Engineer: The target is a TRAM domain-containing protein from a Candidatus Rokubacteria bacterium.

Target sequence: MGTEAVHREGHVPARAITGRSRRLRALGHRKNLAFRQRLLGTAQEVLVLGTRDRVTGRLTGLTGNYVDVTFDGPDTLIGRLAMVRITAVHAKATDGERMP

Starting nanobody, numbered sequentially along the chain: QVQLQESGGGLVQAGGSLTLSCAVSGLSLSSLSVGWFRQAPGKEREFVAAIYGSGGTTYYTDSVKGRFTISRDNAKNTVFLQMNSLKPEDTAVYYCAAREDEDGLVYIRGSHFDYWGQGTQVTVSS

This is the structural model for those sequences.
Amino acid sequence: MGTEAVHREGHVPARAITGRSRRLRALGHRKNLAFRQRLLGTAQEVLVLGTRDRVTGRLTGLTGNYVDVTFDGPDTLIGRLAMVRITAVHAKATDGERMP
Amino acid sequence: QVQLQESGGGLVQAGGSLTLSCAVSGLSLSSLSVGWFRQAPGKEREFVAAIYGSGGTTYYTDSVKGRFTISRDNAKNTVFLQMNSLKPEDTAVYYCAAREDEDGLVYIRGSHFDYWGQGTQVTVSS
């Protein structure tokens, strides 16, 4: 792998994200449902977190407002920024789709 | 059997208005979330607007915000789409779609909807 691209361009290593990301994801899930519902249909820039959901296999991205967004995407996105459109909002989850 | 029937489409000049109706039978409208989608020739079907659940939360795609209004009349078991300030790019077949309501769930993908109408043509001339 090209270590220079991973470490030099503001890229956050996956290990450094994991612990803080869990706490931030919990907060995002507990944010006001109405706030998350207002994001429906919007494009959000997310920081892609270091692990996949063990059951669904989906990635999680964290918005600047600390909302966790689940979406399908390749491992190459981990630790990077991605654009995700919010497609559904549930009581305890927010789903999206990766934009091209 | 839940059935959706659209009506109110037609030809209108740019800047004009139309009201689409979606008559629902087979279930009470109060137990449904209802959306409108549209498909222009050669394009994928896209979300336009929806009204969710008994609380009546509404969502609109950006290109129609401020111009279109979704509403419902439970006594008539009918959902309406008021379309104002119409533009040629609004030309499409408009579809009504529905799903049984789930508390707090909002969504914009066609795959989230279980019931579909046959569509009504809207044509906006320049």
């Amino acid at each position: 792998m090209g270590t220079e691209a991973v470490h030099r361009e503001g890229h956050v290593p996956a290990r450094a994200i994991t612990g803080r990301s869990r706490r931030l994801r919990a907060l995002g899930h507990r944010k006001n449902l109405a706030f998350r519902q207002r994001l429906l249909g919007t494009a959000q820039e997310v920081l892609v977190l270091g692990t996949r959901d063990r059951v669904t296999g989906r990635l999680t991205g964290l918005t600047g407002n600390y909302v966790d967004v689940t979406f399908d995407g390749p491992d190459t996105l981990i630790g990077r920024l991605a654009m995700v459109r919010i497609t559904a909002v549930h009581a305890k989850a927010t789903d999206g789709e990766r934009m091209p | 059997q839940v059935q959706l029937q659209e009506s109110g489409g037609g030809l209108v000049q740019a800047g004009g208005s139309l009201t689409l109706s979606c008559a629902v039978s087979g279930l009470s409208l109060s137990s449904l979330s209802v959306g409108w989608f549209r498909q222009a020739p050669g394009k994928e079907r896209e979300f336009v607007a929806a009204i969710y659940g008994s609380g009546g939360t509404t969502y609109y795609t950006d290109s129609v915000k401020g111009r279109f209004t979704i509403s419902r009349d439970n006594a008539k078991n009918t959902v309406f789409l008021q379309m104002n300030s119409l533009k040629p790019e609004d030309t499409a077949v408009y579809y009504c779609a529905a799903r049984e309501d789930e508390d707090g769930l909002v969504y914009i993908r066609g795959s989230h909807f279980d019931y579909w109408g046959q569509g009504t043509q809207v044509t906006v001339s320049s």

Analyst: All the structures and binding outcomes here are computed, not measured.

Engineer: Does the R109S variant outperform the starting design, our baseline, at binding?

Analyst: No, it's predicted to underperform. The binder's R109, in CDR3, rests against the target's T87 and forms a salt bridge with its E97. Serine is short and uncharged, so it probably gives up both, though the variant can't be placed reliably on the target.

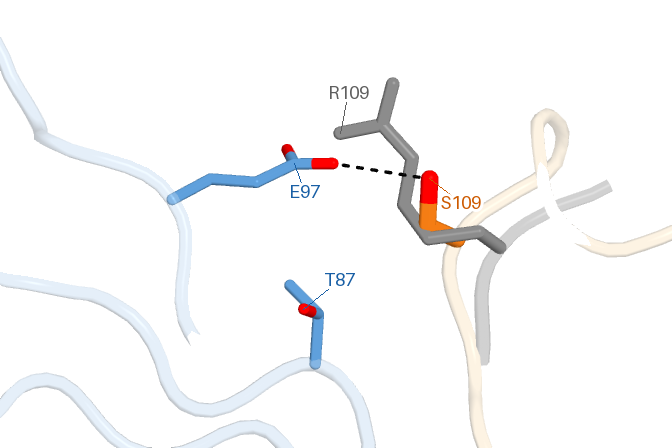
R109S near T87 and E97, with the old side chain gray, the new one orange and target residues blue. The close-ups each come from a single predicted structure, whose polar contacts are dashed; the text counts only contacts that most of the models share.

Engineer: Assume Y59N were introduced. Is binding predicted to drop?

Analyst: Yes, it's predicted to drop. Y59, in the binder's CDR2, hydrogen-bonds to the backbone of target Q37 and lies against Q37 and L40. Asparagine offers less reach and surface, which may matter in this baseline, but its position is uncertain.

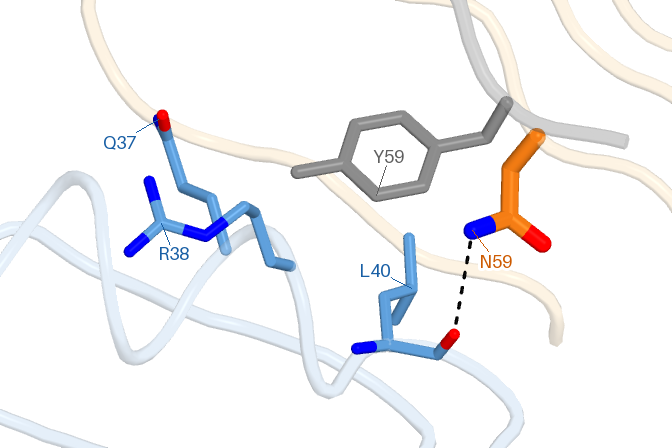
Y59N with target residues Q37, R38 and L40.

Engineer: Explain briefly how L105I changes binding.

Analyst: It erodes predicted binding severely. The binder's L105, in CDR3, leans on target H90. Isoleucine is just as hydrophobic but branches next to the backbone, so I suspect shape is the problem. No trustworthy complex emerges to check that.

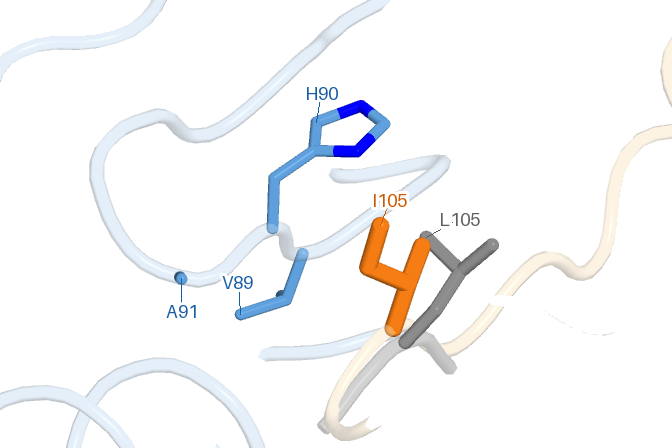
L105I with target residues V89, H90 and A91.

Engineer: Does Y52R+H112V weaken binding?

Analyst: Yes, greatly, in the prediction. In the baseline, Y52 of CDR2 touches target L40, and H112 of CDR3 touches target A88. Arginine would put a charge beside a hydrophobic leucine, but with two mutations and an uncertain binding mode, I can't single out either.

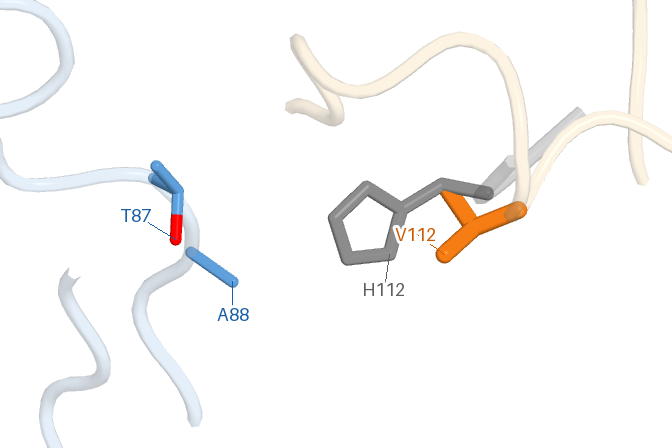
H112V near target T87 and A88, with the variant laid onto the baseline's pose.

Engineer: Say we engineered Y59R+Y107H into the binder. Gain, loss, or no real change?

Analyst: A large predicted loss. Both tyrosines sit at the interface, Y59 on the target's Q37 and L40, and Y107 on its A88. The replacements are more polar and may cover those surfaces poorly, but the new contacts are unresolved and either mutation could be responsible.

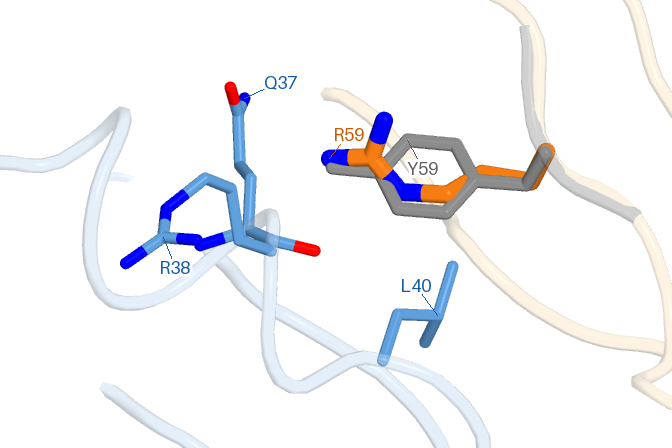
Y59R near target Q37, R38 and L40, with the variant laid onto the baseline's pose.

Engineer: If G104S+L105Y were the only difference from the baseline, would binding remain the same?

Analyst: No, it's expected to decrease sharply. The backbone of binder G104 hydrogen-bonds to target Q37, while L105 meets target H90. Glycine allows backbone angles that other residues resist, so serine might distort the loop. Without a dependable structure, this pair can't tell us about either mutation alone.

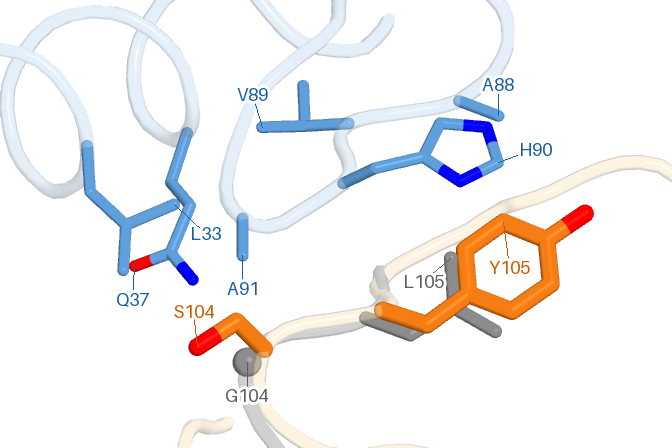
G104S+L105Y with target residues including Q37, V89 and H90.

Engineer: Does G104M+Y107V outperform the baseline?

Analyst: No, it's modelled to underperform. Methionine adds bulk where the binder's backbone approaches target Q37, and valine removes the ring lying on target A88. Either could hurt, and the model settles on no clear arrangement.

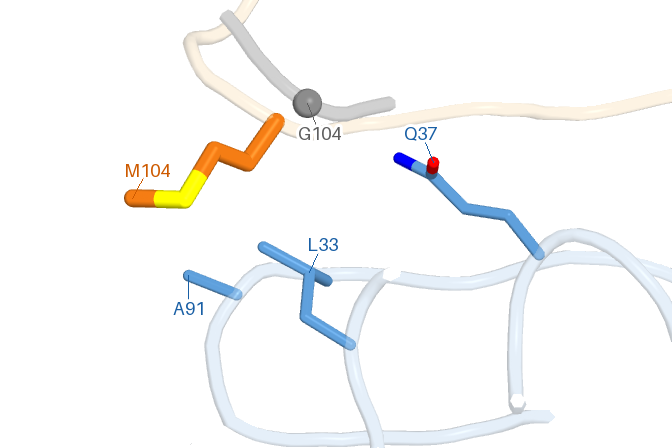
G104M with target residues L33, Q37 and A91.

Engineer: Suppose we introduce Y59K. Does predicted binding drop?

Analyst: Yes, steeply. The tyrosine's hydrogen bond to the target's Q37 backbone and its contact with L40 are both at stake. A flexible, charged lysine is probably a poor stand-in, although where it would sit remains unclear.

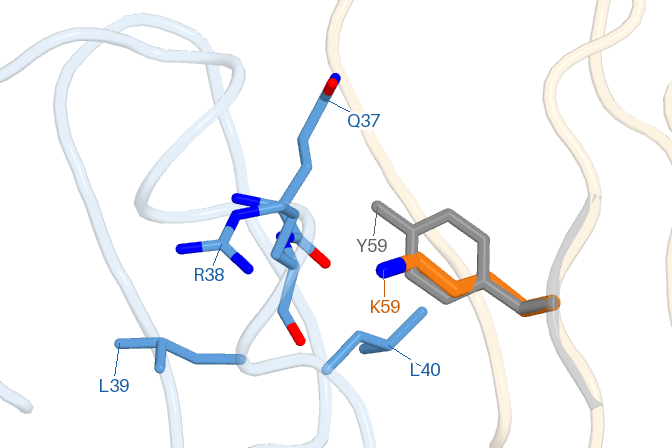
Y59K near target Q37, R38, L39 and L40, with the variant laid onto the baseline's pose.

Engineer: What does R109Y do to binding?

Analyst: It erodes it badly, according to the model. Tyrosine can't reproduce the arginine's salt bridge to target E97, and its rigid ring may fit awkwardly by T87. The loss is larger than with serine, which hints at more than missing charge, but there's no reliable geometry to inspect.

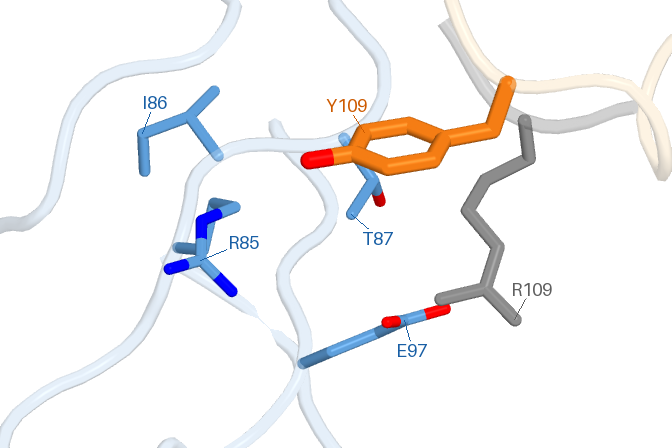
R109Y with target residues R85, I86, T87 and E97.

Engineer: Does G104R weaken binding?

Analyst: Yes, the predicted weakening is large, and here the glycine changes alone. Its hydrogen bond to target Q37 uses the backbone, so a side chain might crowd that approach or reshape the loop. The variant has no convincing placement, but that reading also fits the serine and methionine variants.

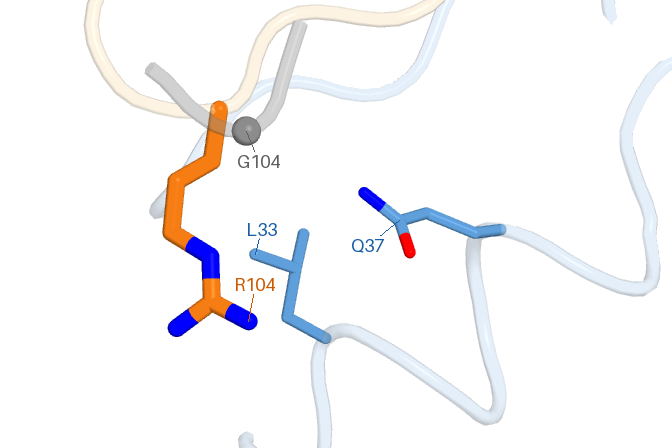
G104R with target residues L33 and Q37.

Engineer: Say we put in V106I+H112A. Gain, loss, or no real change?

Analyst: Loss, and a heavy one in the model. The binder's V106 nestles against target Q37, L40 and V89, and pairs with V89 through a backbone hydrogen bond. Isoleucine may overfill that spot, while alanine removes the histidine ring from target A88. The complex is too uncertain to separate those effects.

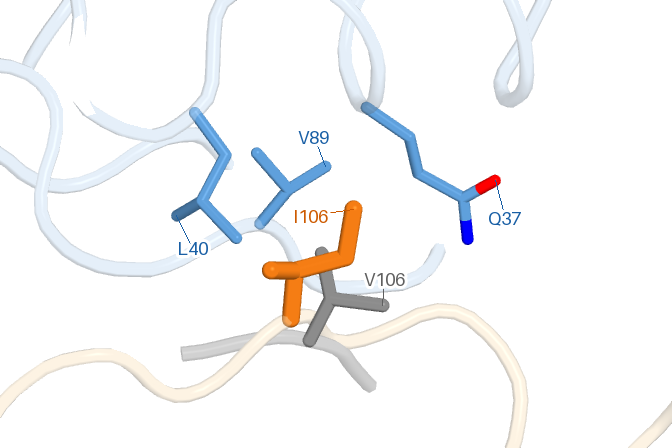
V106I near target Q37, L40 and V89, with the variant laid onto the baseline's pose.

Engineer: With L105V as the only difference, would binding remain the same?

Analyst: No, it's predicted to decrease, though less than with isoleucine. Valine also branches beside the backbone and may cover target H90 less well than leucine does. With neither variant placed reliably, I can't explain why the smaller residue costs less.

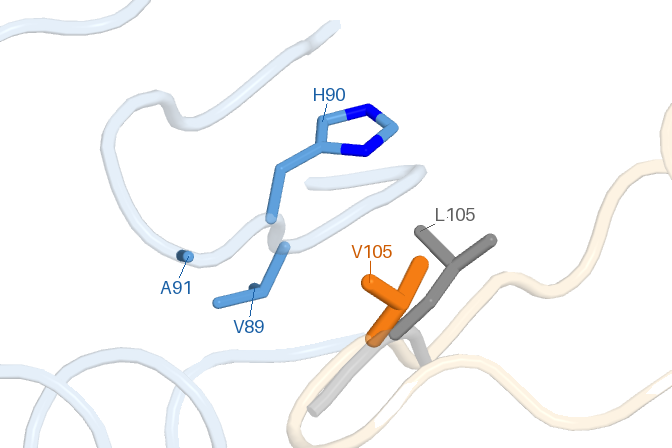
L105V with target residues V89, H90 and A91.

Engineer: Does the Y52F variant outperform the baseline?

Analyst: Yes, it's predicted to, and it becomes the new baseline. The mutation removes a hydroxyl and keeps the ring, which could suit the hydrophobic target L40. Yet phenylalanine only grazes that leucine, where tyrosine sat firmly against it, so the contacts don't explain the gain.

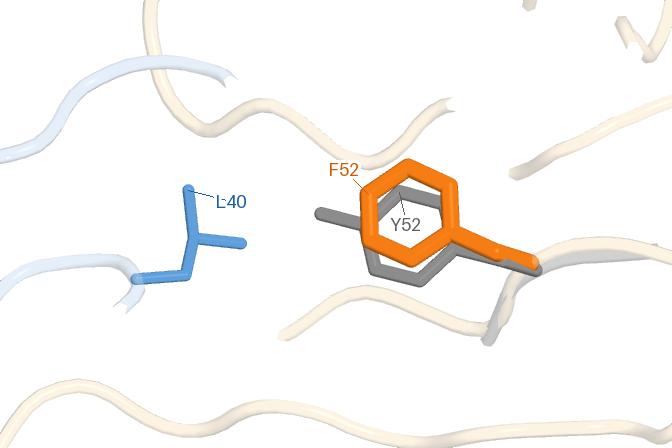
Y52F with target residue L40.

Engineer: Assume L105Y were added to that. Is binding predicted to drop?

Analyst: No, it's predicted to rise, so Y105 joins F52 in the baseline. Leucine touched target H90, and tyrosine reaches both H90 and V89, plausibly because a flat ring covers more of that strand. The earlier G104S+L105Y loss may therefore reflect the serine, although that variant also lacked F52.

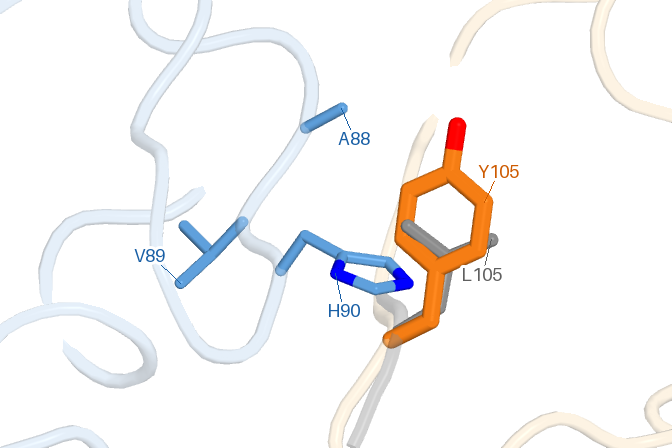
L105Y with target residues A88, V89 and H90.

Engineer: Explain briefly how R109T changes binding.

Analyst: It leaves predicted binding about as is, so we keep arginine. In this baseline, R109 rests on target T87 without the salt bridge to E97, and threonine just brushes both. There may simply be less to lose than when serine and tyrosine were tried in the starting design.

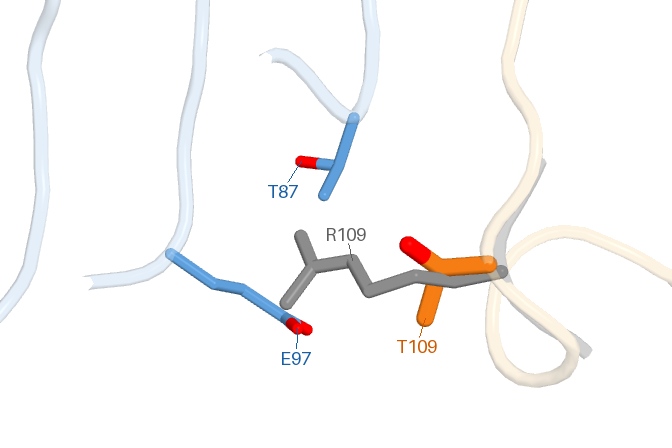
R109T with target residues T87 and E97.

Engineer: Does Y105P weaken binding?

Analyst: Yes, drastically, as modelled. Proline removes the ring lying on target V89 and H90. It also constrains the backbone right before the binder's V106, which pairs with the target strand. Both are plausible causes, though no credible bound structure comes out.

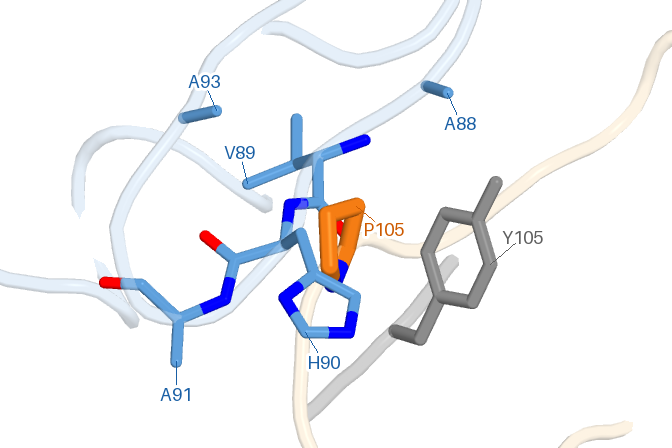
Y105P near target V89, H90 and A91, with the variant laid onto the baseline's pose.

Engineer: Say we engineered in Y59N+Y105F. Gain, loss, or no real change?

Analyst: A large predicted gain, and both mutations enter the baseline. Binder N59 hydrogen-bonds to the backbone of target L40 instead of Q37, and still touches L40. F105 keeps the contact with H90 but loses V89, while F52 now settles against L40.

The shorter asparagine may let CDR2 sit more snugly around that leucine, but neither mutation is isolated here. Y59N alone lowered predicted binding in the starting design, so its effect may depend on the residues at 52 and 105.

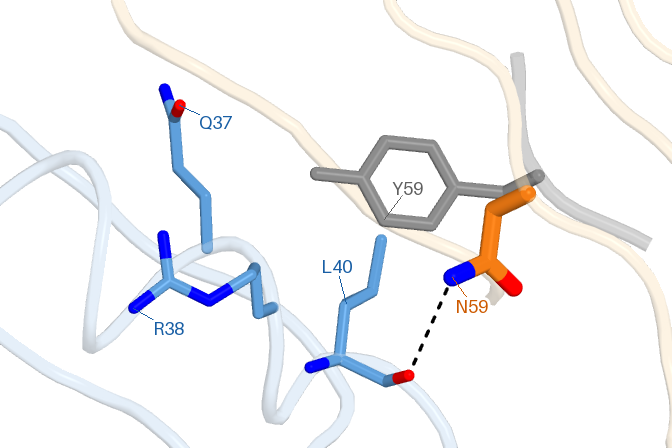
Y59N with target residues Q37, R38 and L40.

Engineer: If F105T+I108Y were the only difference from this baseline, would binding remain the same?

Analyst: No, it's expected to fall a long way. Threonine replaces the ring on target H90 with another residue branched near the backbone. Tyrosine adds bulk where binder I108 fits against target L40 and T87 and makes a backbone hydrogen bond with T87. The new arrangement is unresolved, and either mutation could be to blame.

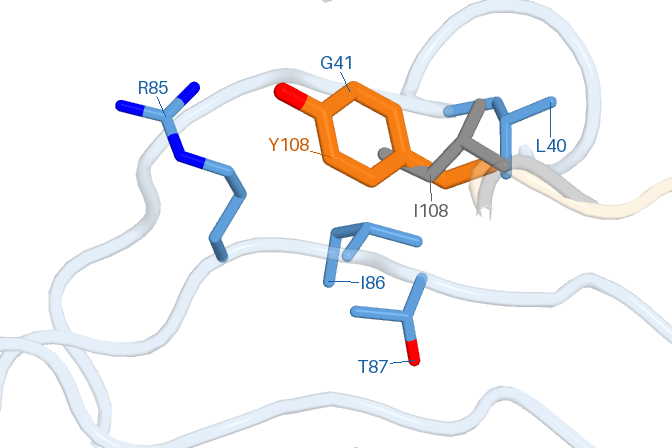
I108Y with target residues including L40, G41 and T87.

Engineer: Does I108L outperform the baseline?

Analyst: No, it's predicted to underperform. Leucine keeps the contacts with target L40 and T87, including the backbone hydrogen bond, so these don't account for the drop. Isoleucine's greater preference for an extended strand may help at this position.

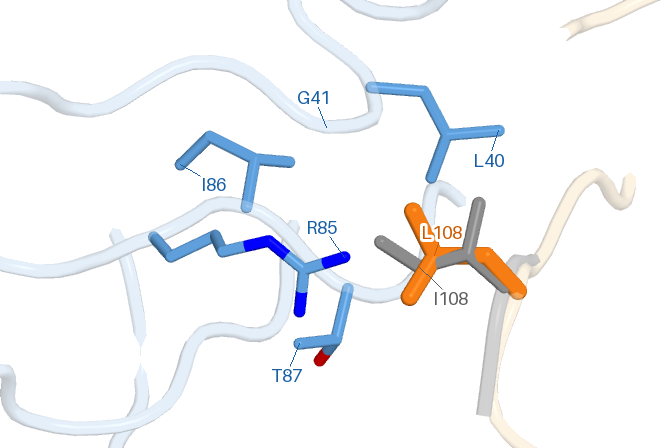
I108L with target residues including L40, G41 and T87.

Engineer: Which design comes out best overall?

Analyst: The one carrying Y52F+Y59N+L105F. It's predicted to bind far better than the start, with a confidently modelled interface that includes the salt bridge from binder R109 to target E97.

Its sequence: QVQLQESGGGLVQAGGSLTLSCAVSGLSLSSLSVGWFRQAPGKEREFVAAIFGSGGTTNYTDSVKGRFTISRDNAKNTVFLQMNSLKPEDTAVYYCAAREDEDGFVYIRGSHFDYWGQGTQVTVSS

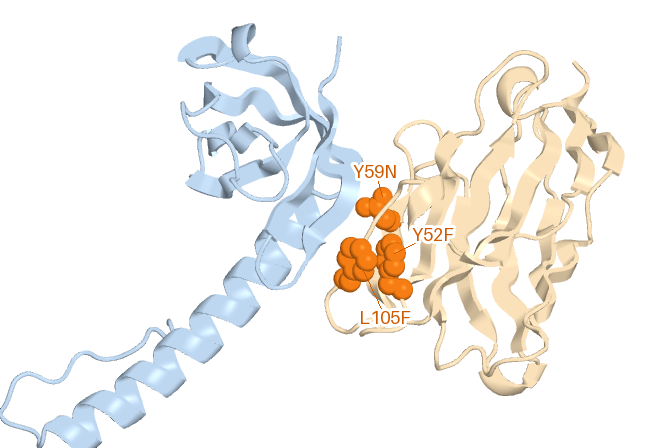
The final complex, with the target pale blue, the binder pale orange and side chains differing from the start as orange spheres.

Engineer: What does this target want from a binder?

Analyst: The predictions favor a CDR3 running along the target strand from T87 to H90, held by backbone hydrogen bonds from binder V106 and I108. Those branched hydrophobic side chains also meet target L40, and even I108L costs predicted binding. They favor glycine at binder 104, by target Q37, and an aromatic ring at 105, on H90. Y107 covers target A88 and was only changed in pairs, so keeping it is the cautious choice. Arginine at 109 can reach target E97, though threonine did about as well in a baseline lacking that bridge.

In CDR2, they favor F52 and N59 around target L40, with asparagine supported only alongside F52 and F105. They disfavor lysine at binder 59, tyrosine at 109, replacing G104, and proline or residues branched next to the backbone at 105.